Client: My target is a DUF5655 domain-containing protein from the Terrabacteria group. The site is a mostly helical surface with an adjoining loop, and my binder is a nanobody.

Target sequence: MERRDDELERFFARDPLMLPIYRVLEDRILEEIGADVLIRVQETQITFSDRRVFGCASLPIRRKRDWPRHCLMVTFGLAHRVDAPRIAVATEPYPNRWTHHVLVERPDEIDDELMAWMREAHAFALSKGGAGRPSA

Starting nanobody: QVQLVESGGGLVQPGGSLRLSCAASGFTISNYFMTWVRQAPGKGPEWIAVIFKSGRTARTDSTKGRFTISRDNAKNTLYLQMTSLKPEDTALYYCAKFSSRRTWKGYRGPGTQVTVSS

Structure prediction before any mutation:
């Protein structure tokens, strides 16, 4: 707890009011996806994993032309492309693996739609273990 | 148990100042991130300022530098100094503690009303 708080203070130093938004996301992930989701605060991203990384949160470094000045970037991978207005970027680095980026400016934008995508990303990450015996 | 009680709100004219206080009990405020959040009728919550465990602070650009968060660790009290108040600042103001549970509504006080009107 104390060590994680210090890491988060450092991570959000350049945009501190994104920390409350991040906390709403973190709470919903731990409550709705799994209390045992592993959260790692790294230099440029905070990763969410259950044996495999299924999503992350970050502060945008390379901003596109009209991106908000203050936002939290939420990233998740799915086997398919989501064609929704709030998807700021979607790329397909490998066949049937789509990386999506959503920009969140307010805490209430951590909503049921975003959490449904995060739950699907969690299930997708677990399924990538192949045709063998299901884990978890 | 953990309790936060906001005070210092009221009716003020545009251009006026207020200092909001948040008395905390059941925990030591310097061990947590502490925030001020406001909510106007029919609007979502807006985080307006944060003070970190280190004492470093940040505030929303939307208030244009008019609001300053601070704390007095000896009194276990959080403050919000508001100056140059405008009608759009009218809202219910809450202080909130961040914790491992992270639900701001479960770790806030009842709020103090600020109404800016001529």
């Amino acid at each position: 707890m104390e060590r994680r708080d210090d890491e988060l203070e450092r991570f959000f130093a350049r945009d501190p009011l994104m920390l409350p938004i991040y906390r709403v996301l973190e709470d919903r992930i731990l409550e709705e996806i799994g209390a045992d989701v592993l959260i790692r605060v790294q230099e440029t991203q905070i990763t969410f994993s259950d044996r495999r990384v299924f999503g992350c949160a970050s502060l945008p470094i390379r901003r596109k032309r009209d991106w908000p000045r203050h936002c939290l970037m939420v990233t998740f991978g799915l086997a398919h492309r989501v064609d929704a207005p709030r998807i700021a970027v979607a790329t397909e680095p490998y066949p049937n693996r789509w990386t999506h980026h959503v920009l969140v400016e307010r805490p209430d934008e951590i909503d049921d739609e975003l959490m449904a995508w995060m739950r699907e990303a969690h299930a997708f990450a677990l399924s990538k273990g192949g045709a063998g015996r299901p884990s978890a | 148990q953990v309790q936060l009680v906001e005070s210092g709100g009221g009716l003020v004219q545009p251009g006026g100042s207020l200092r909001l206080s948040c008395a905390a009990s059941g925990f030591t405020i310097s061990n947590y991130f502490m925030t001020w959040v406001r909510q106007a009728p029919g609007k979502g919550p807006e985080w307006i300022a944060v003070i970190f465990k280190s004492g470093r602070t940040a505030r929303t650009d939307s208030t244009k530098g008019r609001f300053t968060i601070s704390r007095d660790n000896a009194k276990n009290t959080l403050y919000l100094q508001m100056t140059s108040l405008k009608p759009e600042d009218t809202a219910l103001y809450y202080c909130a503690k961040f914790s491992s549970r992270r639900t701001w509504k479960g770790y806030r006080g009842p709020g103090t009303q600020v109404t800016v009107s001529s």

Consultant: The structures here are computed, as are the effects on binding, and none has been tested experimentally. Numbering runs sequentially along each chain, without an antibody scheme. Each round mutates the nanobody and is compared with the template, meaning the best design so far.

Client: What is your best estimate: does p.Val50Trp with p.Ser99Gln strengthen, weaken or preserve binding?

Consultant: Weakens it, by this estimate, so the template stays. Val50 in CDR2 rests against target Leu17, while Ser99 in CDR3 has no consistent contact. The variant cannot be placed reliably on the target. Tryptophan may be too bulky for the valine's space, but neither mutation is tried alone.

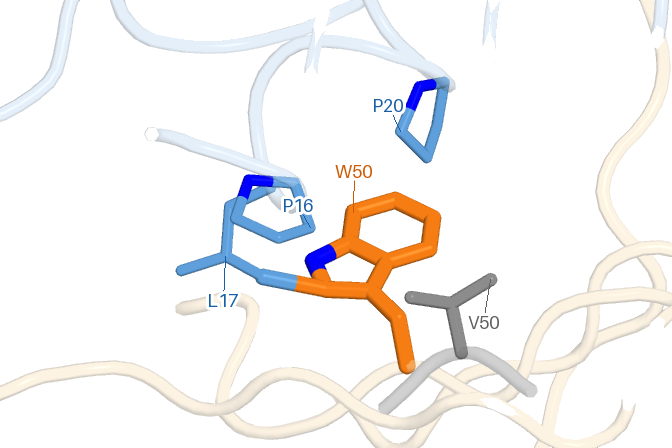
p.Val50Trp near target Pro16, Leu17 and Pro20, with the old side chain gray, the new one orange and target residues blue. In every panel, a dashed line is a polar contact in that particular model; the text counts only contacts that most of the models share.

Client: Would ordering p.Ala58Gly with p.Arg59Phe give me a better binder?

Consultant: Yes, a far better one is predicted, and it becomes the template. In CDR2, Ala58 sits against target Pro16, whereas glycine only grazes Pro16 and Leu17. Binder position 59 brushes target Leu17 with either side chain. The new contacts appear elsewhere: binder Phe52 reaches target Phe12, and binder Thr60 meets target Leu17. Removing a methyl group may let this stretch settle closer, though the credit belongs to the pair.

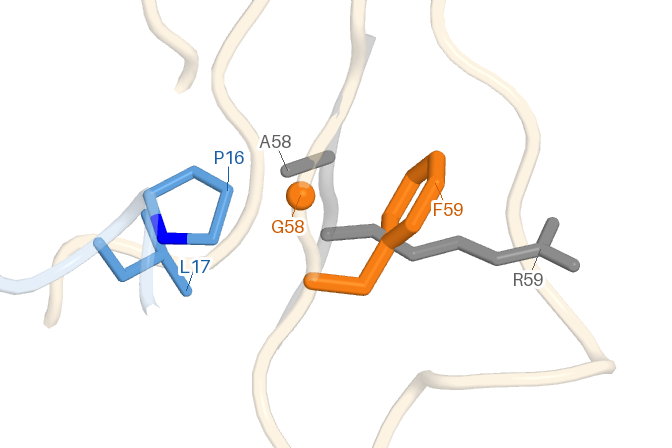
p.Ala58Gly and p.Arg59Phe beside target Pro16 and Leu17.

Client: Tell me if p.Ser100His compromises binding.

Consultant: No, predicted binding is about the same, and the template stands. Ser100 in CDR3 skims target Met1, Arg23, Glu26 and Asp27. Histidine skims the last three, so its larger ring appears to find no firm partner.

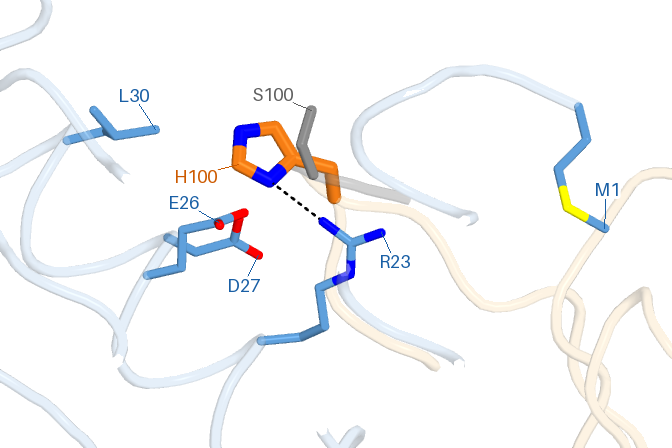
p.Ser100His with target Met1, Arg23, Glu26, Asp27 and Leu30.

Client: For my report, what is the expected effect of p.Arg101Ile?

Consultant: Essentially no effect on binding is expected, so it is not kept. Arg101 in CDR3 lightly touches target Asp27. Isoleucine instead makes a hydrophobic contact with target Val24, and binder Phe98 gains one with target Arg23. The added contacts bring no evident advantage.

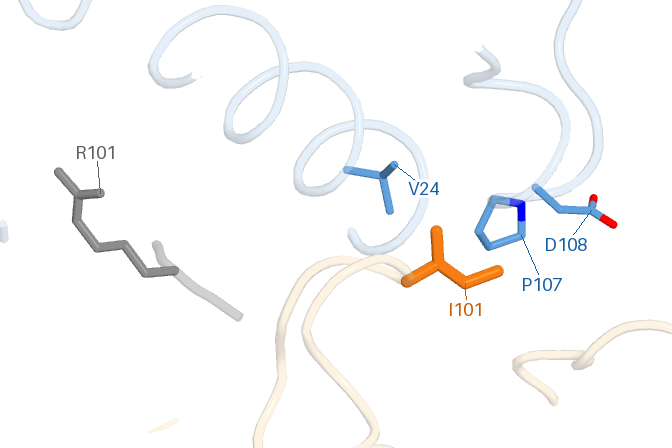
p.Arg101Ile near target Val24, Pro107 and Asp108, with the old binder laid onto the new pose.

Client: Rate p.Thr103Arg as a modification to binding.

Consultant: Neutral, most likely, and the template is unchanged. Thr103 in CDR3 is modelled at the fringe of target Val24 and Asp27. Arginine could in principle pair with that aspartate, but it only grazes it and forms no salt bridge.

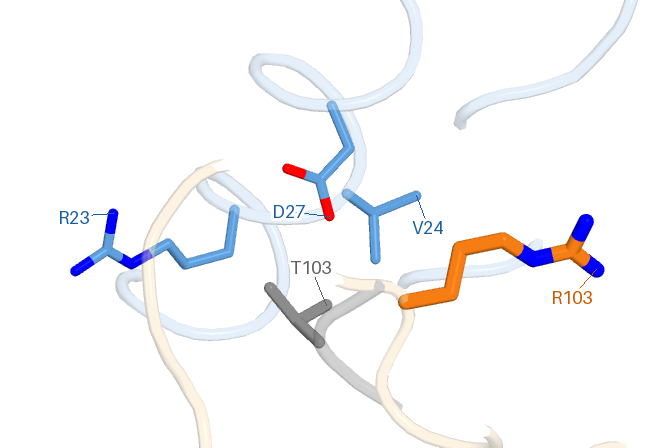
p.Thr103Arg beside target Arg23, Val24 and Asp27.

Client: Can the variant with p.Phe52Lys and p.Arg56Ile out-bind the template?

Consultant: No, it is predicted to fall far short and is dropped. In CDR2, Phe52 lies against target Glu9, Phe12, Pro16 and Leu19, and binder Arg56 against target Ala13. No dependable bound arrangement emerges for the variant. Putting a charge into the ring's largely nonpolar patch is a plausible cause, although the isoleucine may contribute.

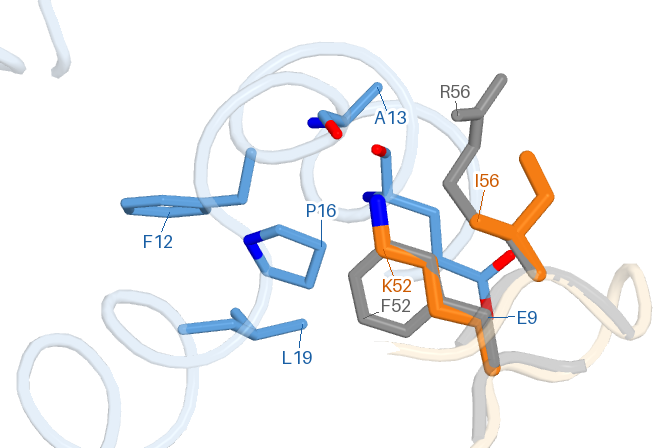
p.Phe52Lys and p.Arg56Ile laid onto the earlier pose, with target Glu9, Phe12, Ala13, Pro16 and Leu19.

Client: By your estimate, does p.Phe33Leu strengthen, weaken or preserve binding?

Consultant: Strengthens it, by this estimate, and Leu33 joins the template. Phe33 in CDR1 contacts target Leu19 and Arg23. Leucine keeps only the Leu19 contact, while binder Arg56 gains target Pro16. A smaller side chain that is still hydrophobic may let the neighboring loop fit the helix better.

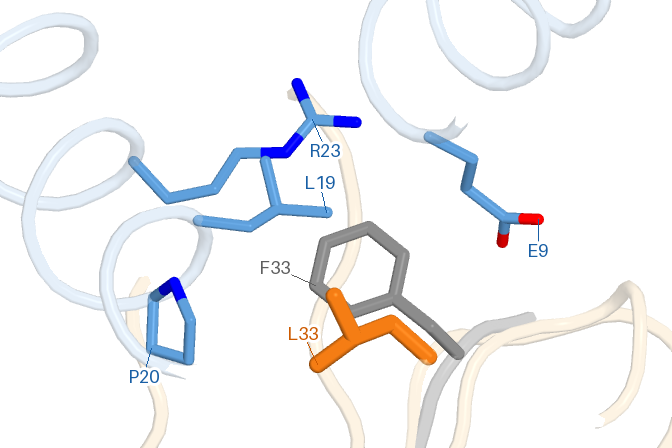
p.Phe33Leu among target Glu9, Leu19, Pro20 and Arg23.

Client: Would I get a better binder by ordering p.Leu33Asp with p.Arg56Trp?

Consultant: No, a far worse one is predicted, so neither is kept. Binder Leu33 covers target Leu19, and binder Arg56 lies along target Ala13 and Pro16. The variant has no convincing placement. A carboxylate would be poorly suited to facing leucine, and tryptophan might crowd the helix, but their effects cannot be separated.

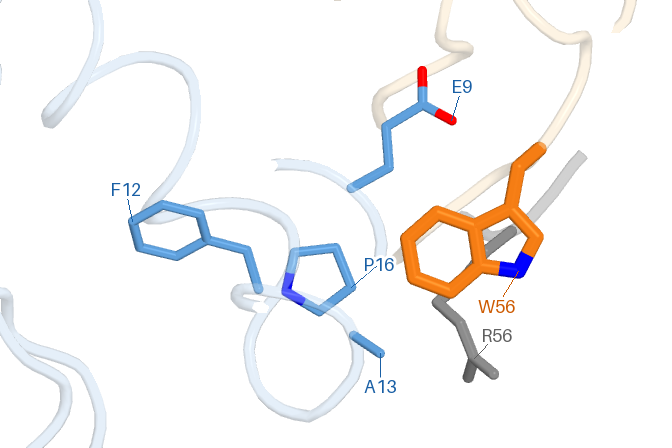
p.Arg56Trp near target Glu9, Phe12, Ala13 and Pro16.

Client: Tell me if p.Phe52Tyr with p.Ser54Tyr compromises binding.

Consultant: Yes, predicted binding is compromised, and the template stays. Binder Tyr52 loses the packing against target Phe12 but hydrogen-bonds to the backbone of Phe12 and Pro16. Binder Ser54 has two hydrogen bonds to target Glu9; tyrosine retains the backbone one, leans on Glu9 and Asp6, and bonds to Asp6. The new bonds may not repay the cost of burying a hydroxyl or losing serine's grip.

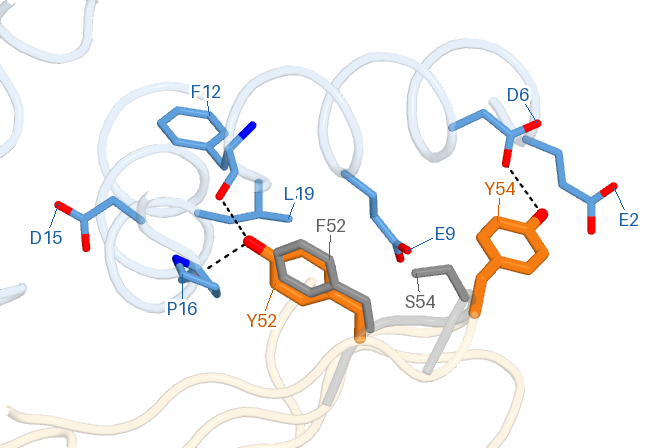
p.Phe52Tyr and p.Ser54Tyr with target residues including Asp6, Glu9, Phe12 and Pro16.

Client: I need a short answer: what is the expected effect of p.Arg56Tyr?

Consultant: It is expected to diminish binding, so arginine remains. Both side chains lie against target Ala13 and Pro16, and tyrosine adds a hydrogen bond to the Ala13 backbone. These contacts do not explain the decline. Arginine's positive charge may suit this acidic end of the target.

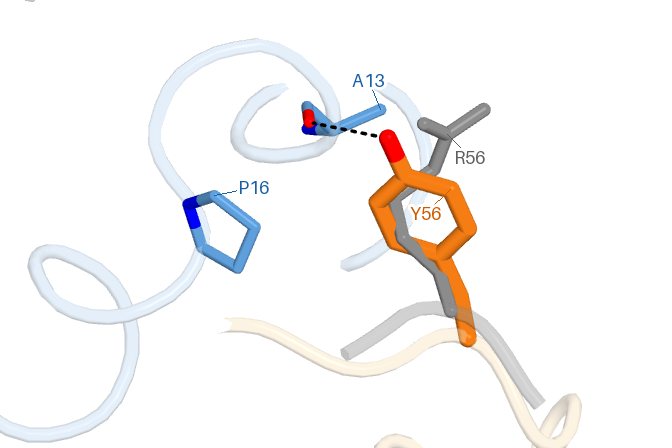
p.Arg56Tyr beside target Ala13 and Pro16.

Client: How would you rate p.Gly58Glu with p.Arg102Trp?

Consultant: Very harmful, by the prediction, and both are discarded. Binder Gly58 just reaches target Pro16 and Leu17, and Arg102 in CDR3 brushes target Asp27. The variant's position on the target is uncertain. Glutamate may bring bulk and charge where there is little room, though the tryptophan could also be responsible.

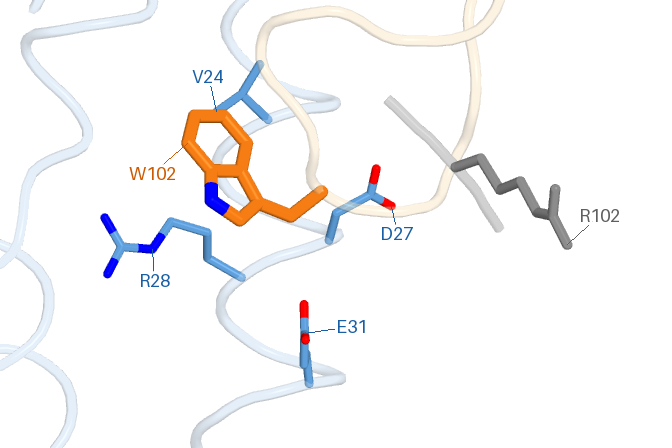
p.Arg102Trp laid onto the earlier pose, with target Val24, Asp27, Arg28 and Glu31.

Client: Can p.Thr35Met with p.Phe98Tyr out-bind the template?

Consultant: Yes, it is predicted to, and both carry forward. Binder position 35 in CDR1 contacts target Pro20 before and after. Phe98 in CDR3 rests on target Pro20 and Arg23; tyrosine stays on Arg23 and hydrogen-bonds to target Asp27 and the backbone of Arg23 and Val24. Framework Trp47 also gains target Ile21. The gain could come from the hydroxyl, from methionine's longer nonpolar chain, or from both.

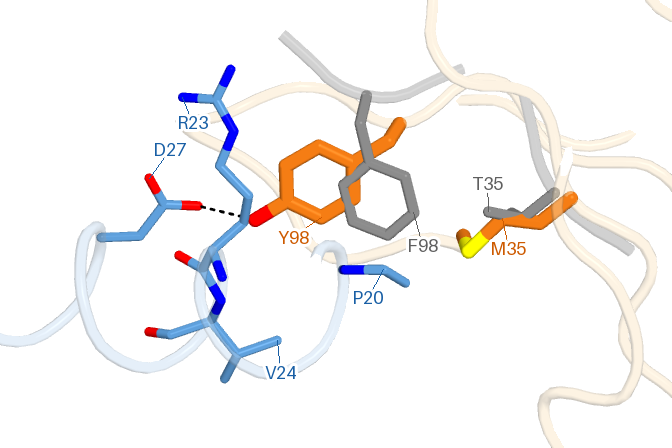
p.Thr35Met and p.Phe98Tyr with target Pro20, Arg23, Val24 and Asp27.

Client: Would you estimate that p.Phe52Leu with p.Tyr98Phe strengthens, weakens or preserves binding?

Consultant: Preserves it, by this estimate, so the template holds. Binder Leu52 keeps target Glu9, Pro16 and Leu19 but loses Phe12. Binder Phe98 gives up the hydrogen bonds and returns to target Pro20. Binder Lys53 gains packing against target Glu9, while binder Arg56 leaves target Pro16. Unless the mutations offset each other, this suggests that neither the ring at 52 nor the hydroxyl at 98 is essential.

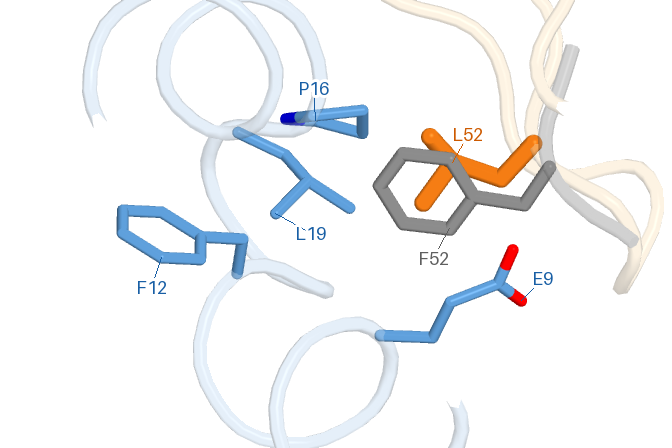
p.Phe52Leu among target Glu9, Phe12, Pro16 and Leu19.

Client: Would ordering p.Phe52Tyr with p.Gly58Asn improve on what I have?

Consultant: No, it is predicted to bind far worse and is set aside. Binder Phe52 and Gly58 both border target Pro16, the first firmly and the second lightly. The variant yields no trustworthy complex. Both mutations add polar atoms beside a nonpolar surface, which may explain the loss.

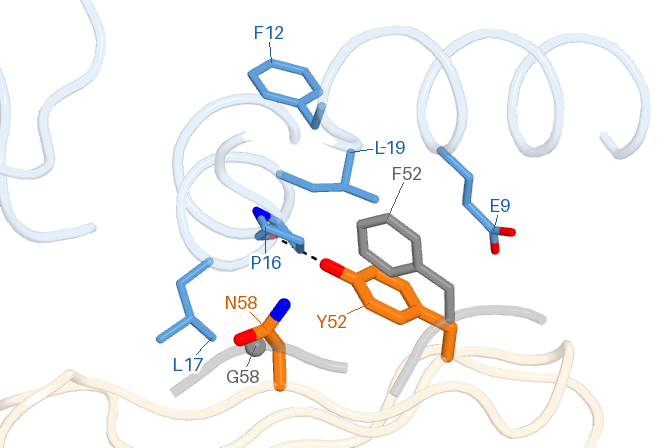
p.Phe52Tyr and p.Gly58Asn with target Glu9, Phe12, Pro16, Leu17 and Leu19.

Client: Tell me whether p.Gly58Phe with p.Arg102Asp compromises binding.

Consultant: Yes, severely in the prediction, so neither is adopted. In the template, Gly58 grazes target Pro16 and Leu17, and binder Arg102 grazes target Asp27; the variant cannot be positioned with confidence. The ring may clash, and the two aspartates may repel. Glutamate, asparagine and phenylalanine at binder position 58 all accompany large losses, suggesting tight space, though each comes with a second mutation.

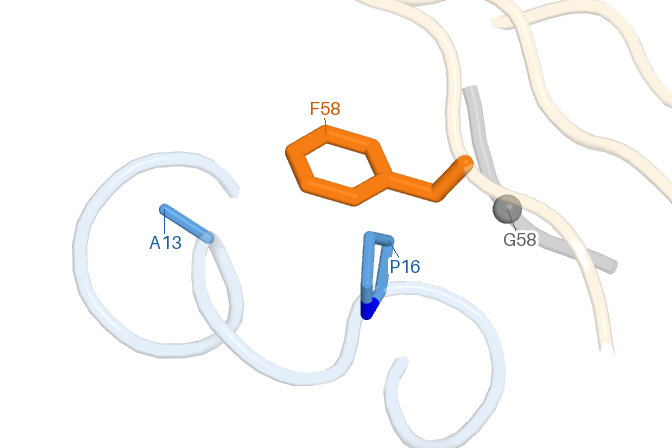
p.Gly58Phe near target Ala13 and Pro16.

Client: What expected effect should I report for p.Thr103Gly?

Consultant: No appreciable effect on binding is expected, and threonine stays. In this template, binder position 103 has no lasting contact with the target, and glycine makes none either, so there seems little to lose.

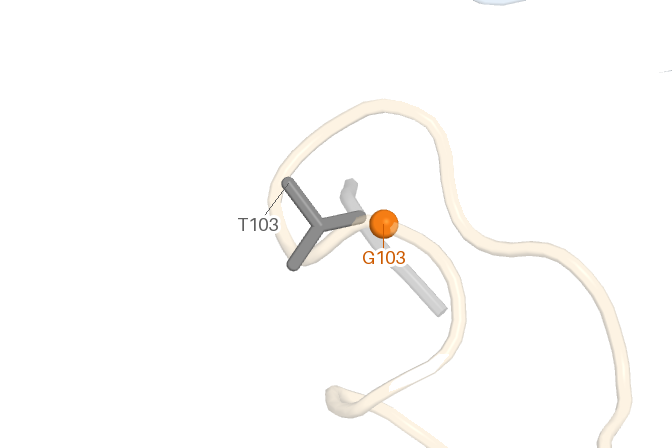
p.Thr103Gly, with no target residue close enough to be drawn.

Client: Rate p.Phe52Arg with p.Lys53His for binding.

Consultant: Very harmful, most likely, and the template is retained. Binder Phe52 is modelled against target Glu9, Phe12, Pro16 and Leu19. Binder Lys53 forms a salt bridge with target Asp5 and a backbone hydrogen bond with Glu9. The variant finds no reliable fit. As with lysine, a charge at 52 probably suits that patch poorly, and mostly neutral histidine would struggle to keep the salt bridge.

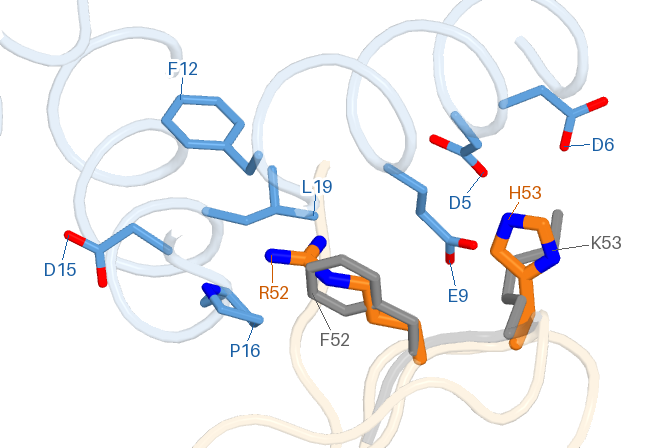
p.Phe52Arg and p.Lys53His laid onto the earlier pose, with target residues including Asp5, Glu9, Phe12, Pro16 and Leu19.

Client: Can the p.Arg101Gly variant out-bind the template?

Consultant: No, it is predicted to tie and is not carried forward. Binder Arg101 only skims target Asp27 and Leu30, and glycine still skims Asp27. Together with the isoleucine result, this suggests the side chain matters little here.

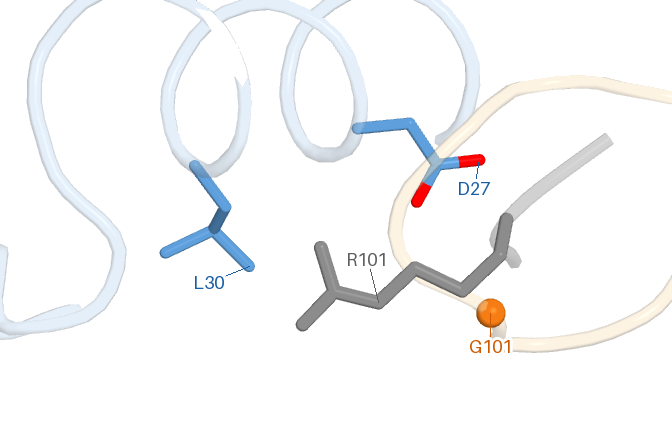
p.Arg101Gly beside target Asp27 and Leu30.

Client: Which design comes out best overall?

Consultant: The one carrying p.Phe33Leu, p.Thr35Met, p.Ala58Gly, p.Arg59Phe and p.Phe98Tyr. It is predicted to bind far better than the start, with a confidently modelled interface.

Its sequence: QVQLVESGGGLVQPGGSLRLSCAASGFTISNYLMMWVRQAPGKGPEWIAVIFKSGRTGFTDSTKGRFTISRDNAKNTLYLQMTSLKPEDTALYYCAKYSSRRTWKGYRGPGTQVTVSS

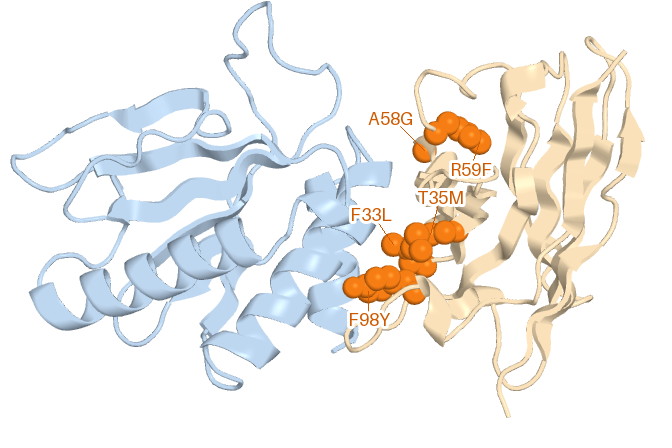
The whole final complex, with the target pale blue, the binder pale orange and side chains that differ from the start as orange spheres.

Client: What does this target want from a binder?

Consultant: The predictions favor nonpolar cover for the target's helical surface from Phe12 to Val24, supplied by binder Leu33, Met35, Trp47, Val50 and Phe52. Leucine is preferred to phenylalanine at 33 and may serve at 52. They also favor glycine at 58, alongside Phe59, and an aromatic residue at 98 against target Arg23, where tyrosine adds hydrogen bonds of uncertain value.

Polar contacts surround that core: binder Lys53 with target Asp5, binder Ser54 with target Glu9, and binder Asp61, which is never varied, with target Arg69 and His70. At binder position 56, arginine is favored over tyrosine.

The binder changes to avoid, judging mostly from paired mutations, are charge at 33 or 52, tyrosine at 52 or 54, and bulk at 50 or 58. Substitutions tried at 100, 101 and 103 make little difference. Throughout, the predictions appear to favor a close fit over simply adding contacts.